A tryptophan flanked by a tyrosine and two leucines is the landmark of this site on Mediator of RNA polymerase II transcription subunit 21 from Fusarium (the sequence may cover just one domain). The binder is an 89-residue, three-helix minibinder. Every structure and binding outcome here is computed, with nothing measured at the bench.

Target: MSRVPRSVEDGQFDSQTGSPNESINTQAIMDQLERLTAPADVAVLYEALPESWRQDNIQRILARIAATTSDMEQFVQNPQTARLLAREGPPEQLQRDYAATKERANTLRIKIDMAKEDIKELTDMYIPGVDEDKLGDLIVQLKAQVQGLEAICNSF

Starting design: SMSMKRIKKIAKNAAALIEKFIKMGNLKHADVLLGVWDELLTEIEENIEEAEEKGDEELAEKFKELLKEKEKIFEELEEKFEKRKKELQ

Folding the sequences together gives this model.
């Protein structure tokens, strides 16, 4: 019946961990986990975590969304994609180019789906008056941008 | 001691969040929640000991089955965590 508890490891993760004196209140986190409704919403969890962790998560989410939108912009600006959308070129070349482009669009669609989840989480974590107004504006921009990019991917 | 209902609710939500943080690459947060899961298993063990001390063998067996189930889920989540950690290094 005995088991060895999981130890909280020091120093084994990436470059930034927050304040060295920050402590984790496990019981407070359990209370917040009990309060969550479906779907699980990380914003309520952050009430029990140090503020630096919320900021770290926001920055990680923004970086991932930026990478996805950059990949999508490169896809849309690719001359092969543009020719396919405009149906320009010999039919045999369009058919071959379509198959390759569709595969890349499918890969990007997976990233778009993750970006939509990221934007929802970012929206849930955003606190007007605490977070900068420009973050709120950026979230609105990203929602519109991702919707537009999704429509392009779905045309393939 | 922590009720069966509360344990199941916490575990359900923690598992969903751990999977989400692993997928997102937020391993620091996933690790915190894995630590919370580990404490939850300890709470179940304490419930078993308490039930056995009171002679309530039926309740003790219910918590033993719960412990076995949640230990299996914990092992699966740790495996996903370690796999993701290697992918990000």

Each step changes the binder and is compared with the working design, the best one so far.

## Step 1: Along helix 2

Changing leucine 27 to alanine, valine 32 to lysine, and leucines 33 and 41 to asparagine is predicted to weaken binding greatly. In the starting design these residues lie against target Phe13, Trp53, Leu45 and Arg3, respectively. The variant cannot be placed reliably, so its contacts are unknown. Stripping so much hydrophobic surface is a plausible cause, and the start remains the working design.

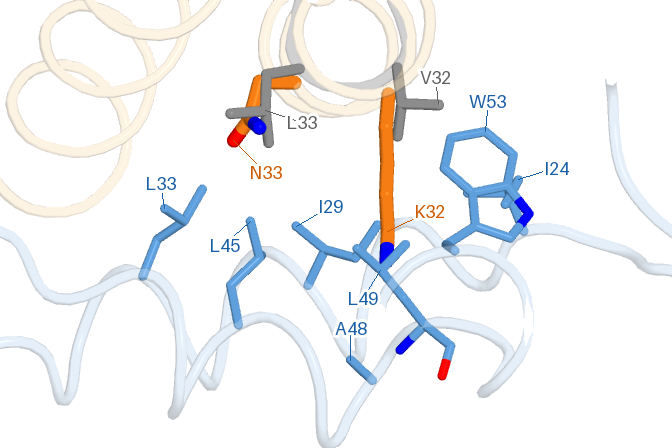
Binder leucine 33 to asparagine and valine 32 to lysine, overlaid on the earlier pose near target Leu45 and Trp53, with old side chains gray, new ones orange and target residues blue. Each close-up shows one of several predicted models, with close polar atoms joined by dashes; some don't hold up in repeat predictions, and the text doesn't count them.

## Step 2: Four scattered positions

Predicted affinity decreases with arginine 6 to lysine, leucine 17 to glutamine, asparagine 26 to glutamine and threonine 42 to valine. Binder Arg6 forms salt bridges with target Asp31 and Glu34, whereas lysine keeps only the second. Valine cannot make the threonine's hydrogen bond to target Arg3, and binder Gln17 brings a polar group against target Ala40 and Leu45. Any of these could contribute, and the set is dropped.

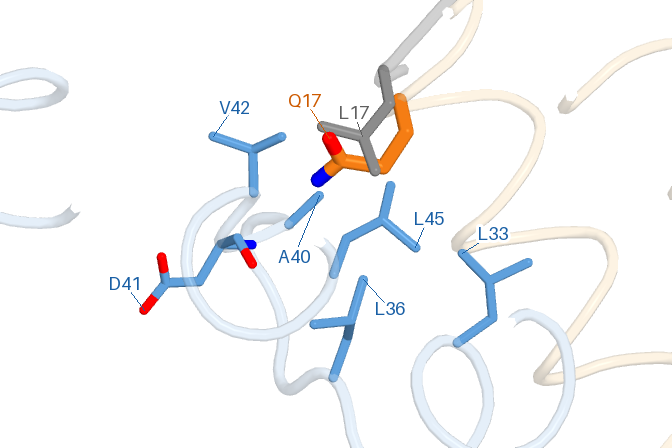
Binder leucine 17 to glutamine near target Ala40, Val42 and Leu45.

## Step 3: Helices 1 and 2

With arginine 6 to asparagine, leucine 17 to phenylalanine, lysine 28 to leucine and leucine 40 to asparagine, the design is far less likely to bind, by the model. No trustworthy pose emerges. The original residues touch target Asp31 and Glu34, Ala40, Trp53 and Met30. Asparagine lacks both the charge of arginine and the greasy surface of leucine, but the blame cannot be divided. None of the changes is kept.

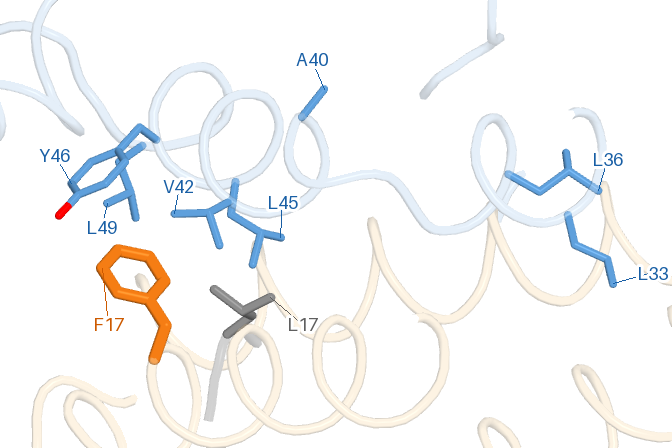
Binder leucine 17 to phenylalanine near target Leu36, Ala40 and Leu45.

## Step 4: The loop and helix 3

Asparagine 26 to glutamate with phenylalanine 74 to glutamine leaves predicted affinity about level. In the loop between binder helices 1 and 2, hydrogen bonds to target Asn57 and Arg60 give way to a salt bridge with Arg60. Position 74 loses its contact with target Arg6. The effects may be small or may cancel, and the working design stands.

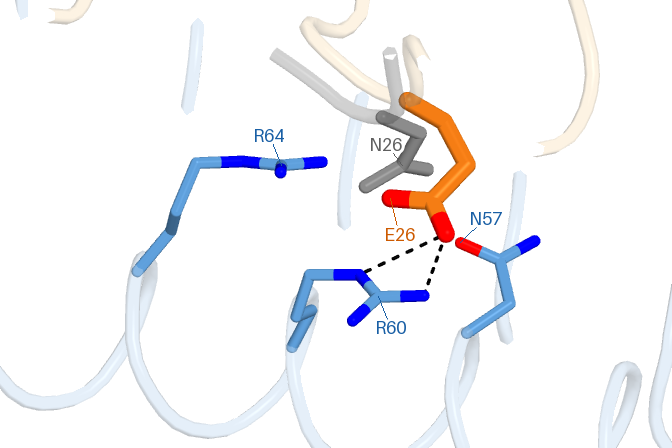
Binder asparagine 26 to glutamate beside target Asn57 and Arg60.

## Step 5: All three helices

Asparagine 13 to histidine, lysine 28 to arginine, valine 36 to isoleucine and phenylalanine 74 to alanine together make little difference to predicted binding. Binder His13 preserves the hydrogen bond to the backbone of target Leu33, and Ile36 touches the same residues as valine. Binder Arg28 leaves target Trp53 and sits near the like charge of Arg60. The set is not adopted, though a second neutral result without binder Phe74 suggests that ring is dispensable.

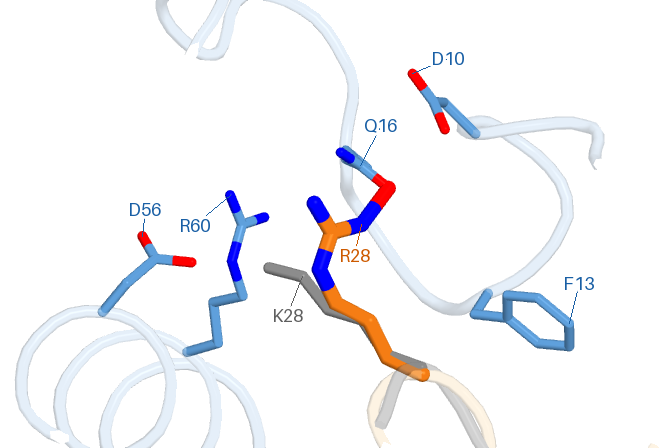
Binder lysine 28 to arginine near target Phe13, Asp56 and Arg60, with the old binder overlaid on the new pose.

## Step 6: Positions 26 and 29

Asparagine 26 to aspartate plus histidine 29 to valine is predicted to strengthen binding greatly. Binder His29 had hydrogen-bonded to target Tyr46. Now Asp26 takes that role, keeping the bond to target Asn57 and giving up Arg60, while Val29 settles against target Leu49 and Trp53.

This looks like a better division of labor, with the loop satisfying polar groups and a nonpolar side chain covering the hydrophobic patch. Neither change is tested alone, and both enter the working design.

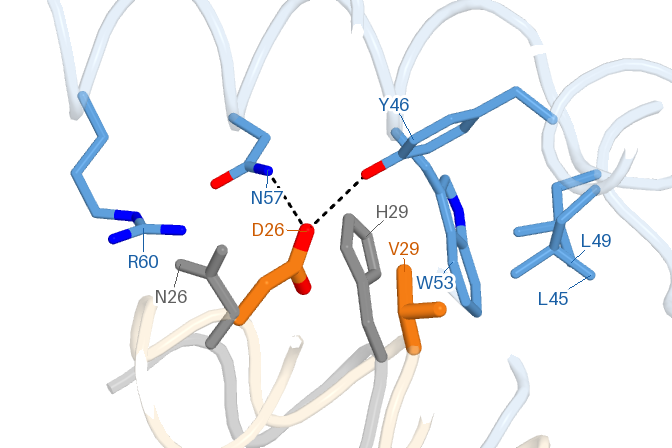
Binder histidine 29 to valine and asparagine 26 to aspartate among target Tyr46, Leu49, Trp53 and Asn57.

## Step 7: The start of helix 2

Lysine 28 to phenylalanine with valine 29 to arginine gives a much poorer predicted binder. Binder Phe28 reaches target Phe13, Trp53 and Arg60. Binder Arg29 bonds to target Tyr46 and Glu121 but loses valine's contact with Trp53. Meanwhile, binder Lys20 loses its salt bridges to target Glu121 and Asp124, and Asp26 ends up near the like-charged Glu121. The new contacts apparently cost more than they bring, so both changes are discarded.

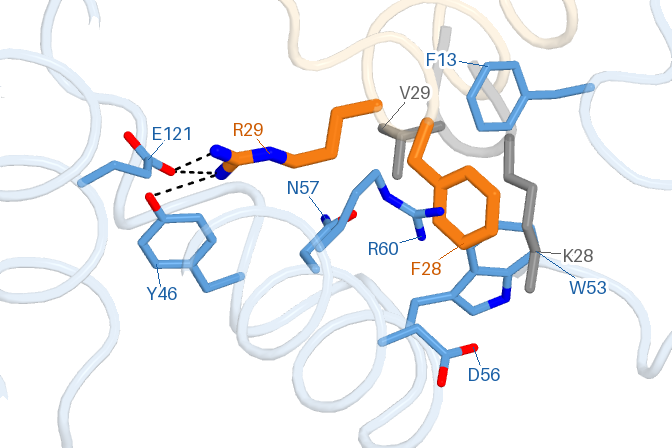
Binder valine 29 to arginine and lysine 28 to phenylalanine near target Phe13, Tyr46, Trp53 and Glu121.

## Step 8: Near the target's N-terminus

Predicted affinity hardly moves with lysine 9 to methionine, leucine 34 to arginine, aspartate 38 to leucine and glutamate 39 to glutamine. Binder Asp38 had engaged target Arg3, Pro5 and Arg6, and leucine holds none of them. Position 34 also lets go of target Arg6, while Met9 and Gln39 keep their packing. These contacts with the target's N-terminal loop may be worth less than they appear. The working design stays as it is.

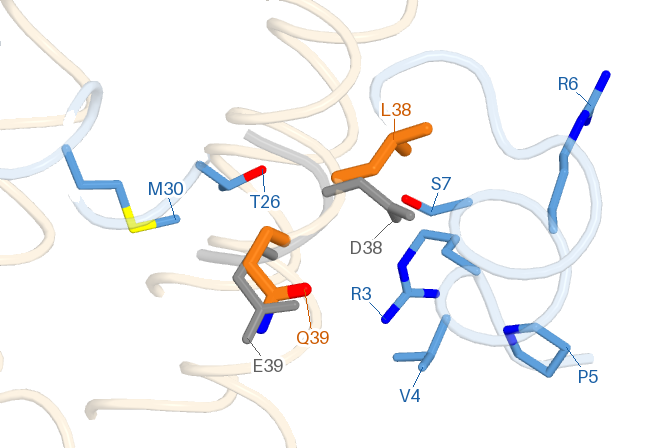
Binder aspartate 38 to leucine and glutamate 39 to glutamine near target Arg3, Arg6 and Met30.

## Step 9: Two aromatic rings

Methionine 24 to phenylalanine and leucine 34 to phenylalanine yield an equally good predicted binder. Binder Phe24 adds target Glu117 to the existing Glu121 contact, and its backbone bonds to target Arg60 and Arg64. Binder Phe34 loses touch with target Arg6. The extra bulk seems tolerated but unrewarded, and is not retained.

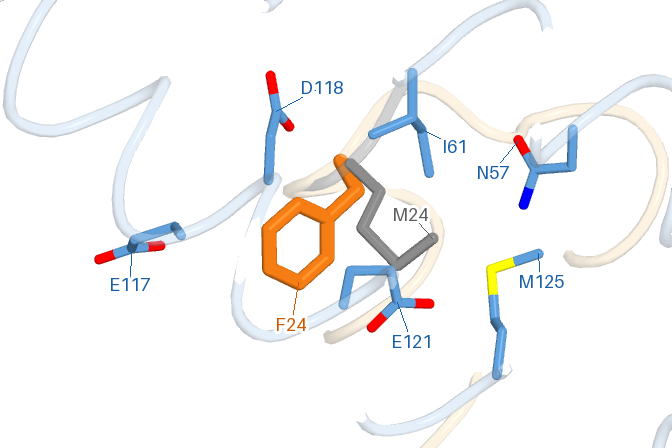
Binder methionine 24 to phenylalanine near target Ile61, Glu117 and Glu121.

## Step 10: Positions 20 and 29

Lysine 20 to arginine with valine 29 to isoleucine is predicted to improve binding. Binder Arg20 keeps the salt bridges to target Glu121 and Asp124, and trades contact with Val42 for a hydrogen bond to the Pro39 backbone. Arginine's broad charged group can serve several acceptors at once. Binder Ile29 adds target Tyr46 to its Leu49 and Trp53 contacts. Either change could be responsible, and both are carried forward.

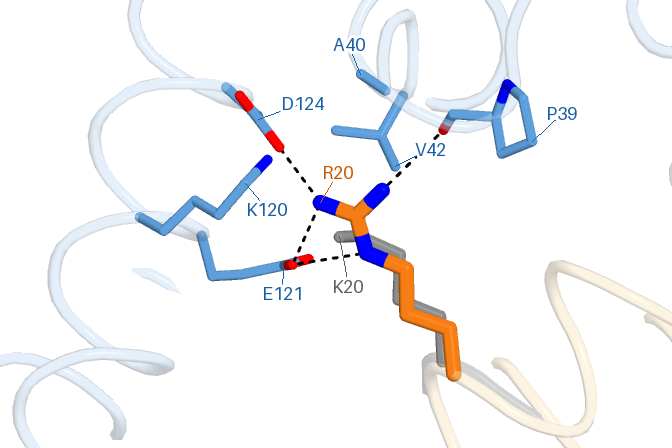
Binder lysine 20 to arginine near target Pro39, Glu121 and Asp124.

## Step 11: Both interface helices

Predicted affinity increases with alanine 16 to proline, isoleucine 29 to valine, valine 36 to isoleucine and aspartate 38 to glutamate. Binder Ile36 adds target Thr26 to its Ile29 and Met30 contacts, and Val29 retains all three of isoleucine's partners. Binder Glu38 holds target Arg6 but releases Arg3 and Pro5, while Pro16 loses alanine's contact with target Pro39.

Elsewhere, binder Met2 and Ala14 now meet target Met30 and Leu33. Closer packing there may explain the gain, although Ile36 was also in the neutral step 5. All four changes join the working design.

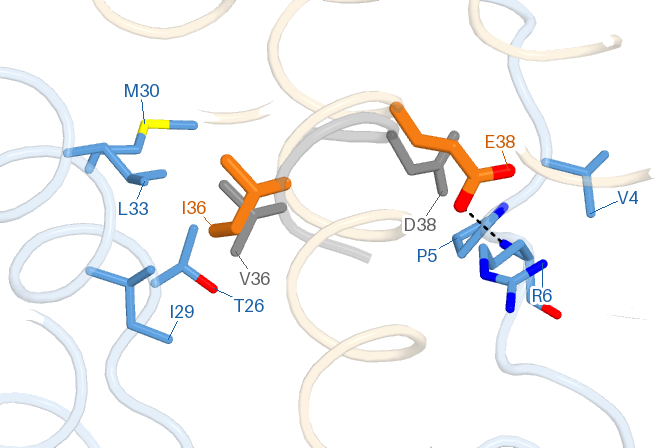
Binder aspartate 38 to glutamate and valine 36 to isoleucine near target Arg6, Thr26, Ile29 and Met30.

## Step 12: Neighbors on helix 1

Lysine 9 to histidine and isoleucine 10 to tyrosine are predicted to impair binding severely. Binder His9 still touches target Glu34, but Tyr10 loses that contact, keeping Met30 and Leu33. Binder Ala14 parts from target Leu33, and Lys28 loses a salt bridge to target Asp56. Since position 9 accepted methionine earlier, I suspect the bulky tyrosine is disturbing the fit. The pair is rejected.

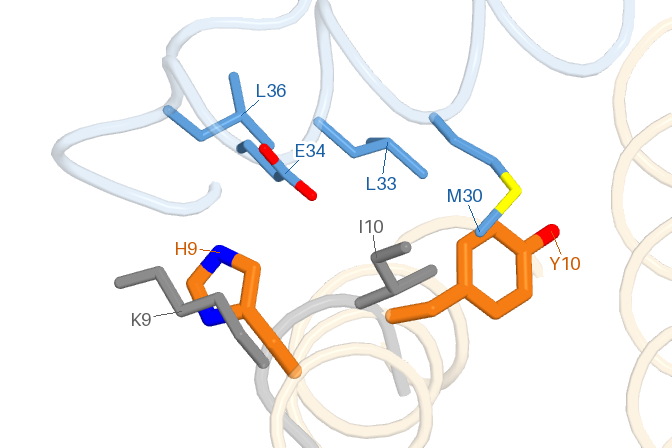
Binder isoleucine 10 to tyrosine and lysine 9 to histidine against target Met30, Leu33 and Glu34.

## Step 13: Positions 26 and 34

Aspartate 26 to proline with leucine 34 to phenylalanine makes the design much less likely to bind, by the model, and it is set aside. No dependable pose is found. Binder Phe34 was tolerated in step 9, which points toward the proline. It cannot make aspartate's hydrogen bonds to target Tyr46 and Asn57, and it restricts the loop's backbone.

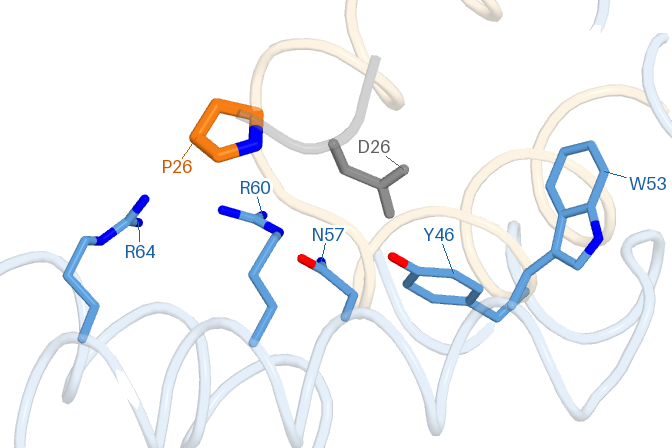
Binder aspartate 26 to proline, overlaid on the earlier pose near target Tyr46 and Asn57.

## Step 14: Along helix 1

Alanine 14 to leucine, leucine 17 to valine, arginine 20 to lysine and methionine 24 to leucine produce a far poorer predicted binder. Positions 14 and 17 keep similar contacts. Binder Lys20 gains target Ala40 and Val42 but misses Asp124, and position 24 loses its backbone bond to target Arg60. Binder Asp26 and Lys28 also release target Asn57 and Asp56. The damage looks distributed, and nothing is kept.

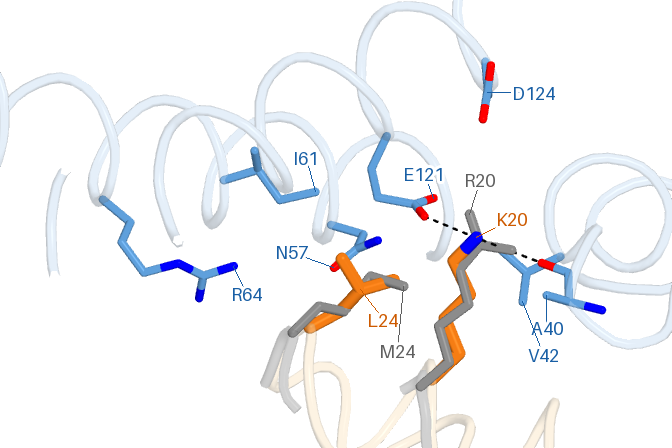
Binder arginine 20 to lysine and methionine 24 to leucine near target Val42, Arg64, Glu121 and Asp124.

## Step 15: Positions 13 and 38

Asparagine 13 to aspartate with glutamate 38 to leucine is predicted to weaken binding. Binder Asn13 donates hydrogen bonds to the backbone of target Leu33 and Leu36, which a charged aspartate cannot do. Binder Leu38 still touches target Arg6 but loses the bond to its backbone. Leucine here was tolerated in step 8, so the missing donor at 13 is the likelier cause. The working design is unchanged.

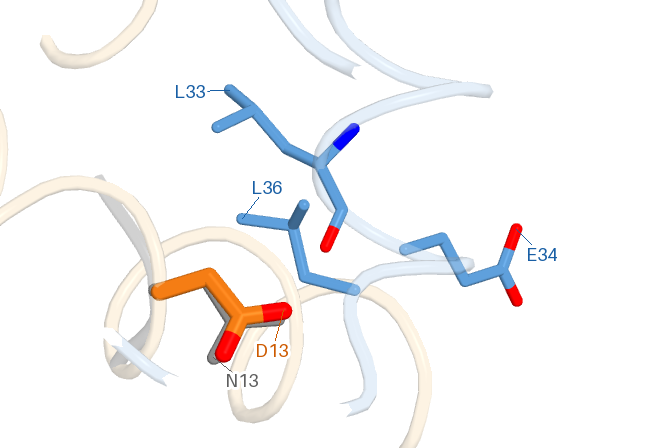
Binder asparagine 13 to aspartate beside target Leu33, Glu34 and Leu36.

## Step 16: Positions 21 and 38

Predicted affinity holds roughly steady with phenylalanine 21 to isoleucine and glutamate 38 to tyrosine. The phenylalanine packed against target Val42, Leu45 and Tyr46, while isoleucine only grazes the last two. Binder Leu17 picks up Val42 and Leu45, perhaps compensating. Binder Tyr38 trades a hydrogen bond for broader packing across target Arg3, Pro5 and Arg6. Neither change is taken up.

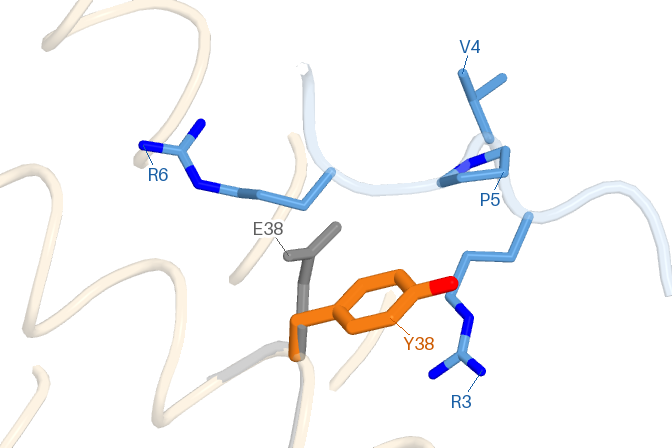
Binder glutamate 38 to tyrosine near target Arg3, Pro5 and Arg6.

## Step 17: Around the loop

With arginine 20 to lysine, glycine 25 to aspartate, leucine 27 to glutamate and valine 29 to alanine, predicted affinity decreases sharply. The model finds no convincing pose. Earlier working designs carried Lys20, so it is unlikely to explain this alone. Alanine offers less surface to target Tyr46, Leu49 and Trp53, glutamate is a poor partner for target Phe13, and replacing glycine may strain the loop. The set is dropped.

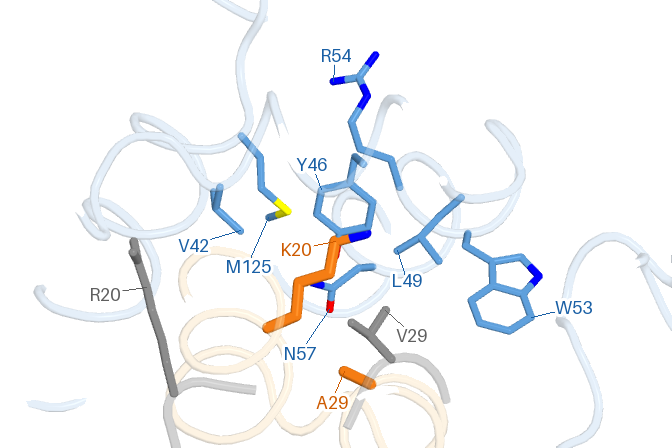
Binder arginine 20 to lysine and valine 29 to alanine, overlaid on the earlier pose near target Val42, Tyr46 and Trp53.

## What the target wants

The best design comes from step 11 and is a far better predicted binder than the start, with a confidently modelled interface.

Final design: SMSMKRIKKIAKNAAPLIERFIKMGDLKVADVLLGIWEELLTEIEENIEEAEEKGDEELAEKFKELLKEKEKIFEELEEKFEKRKKELQ

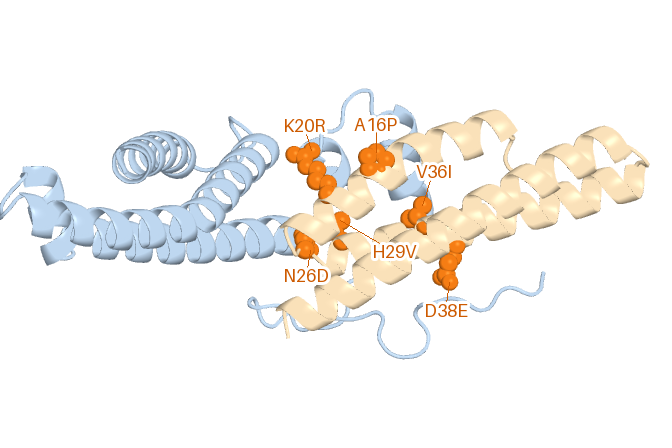
The final complex, with the target pale blue, the binder pale orange and side chains that differ from the start as orange spheres.

The predictions favor valine or isoleucine at binder position 29, against target Tyr46, Leu49 and Trp53, paired with aspartate at 26 to bond with Tyr46 and Asn57. They also favor retaining nonpolar residues at binder positions 27, 32 and 33, and aliphatic ones at 10 and 36 around target Met30.

Among the polar contacts, the model prefers a hydrogen-bond donor at binder position 13 for the target backbone, arginine at 6 for target Asp31 and Glu34, and arginine at 20 for target Glu121 and Asp124. Binder positions 34, 38 and 74 appear more forgiving.

The changes to avoid, by these predictions, are proline at binder position 26, arginine or alanine at 29, tyrosine at 10, aspartate at 13, and polar replacements across the hydrophobic face of helix 2. Every step combines changes, so each single-position preference remains an inference.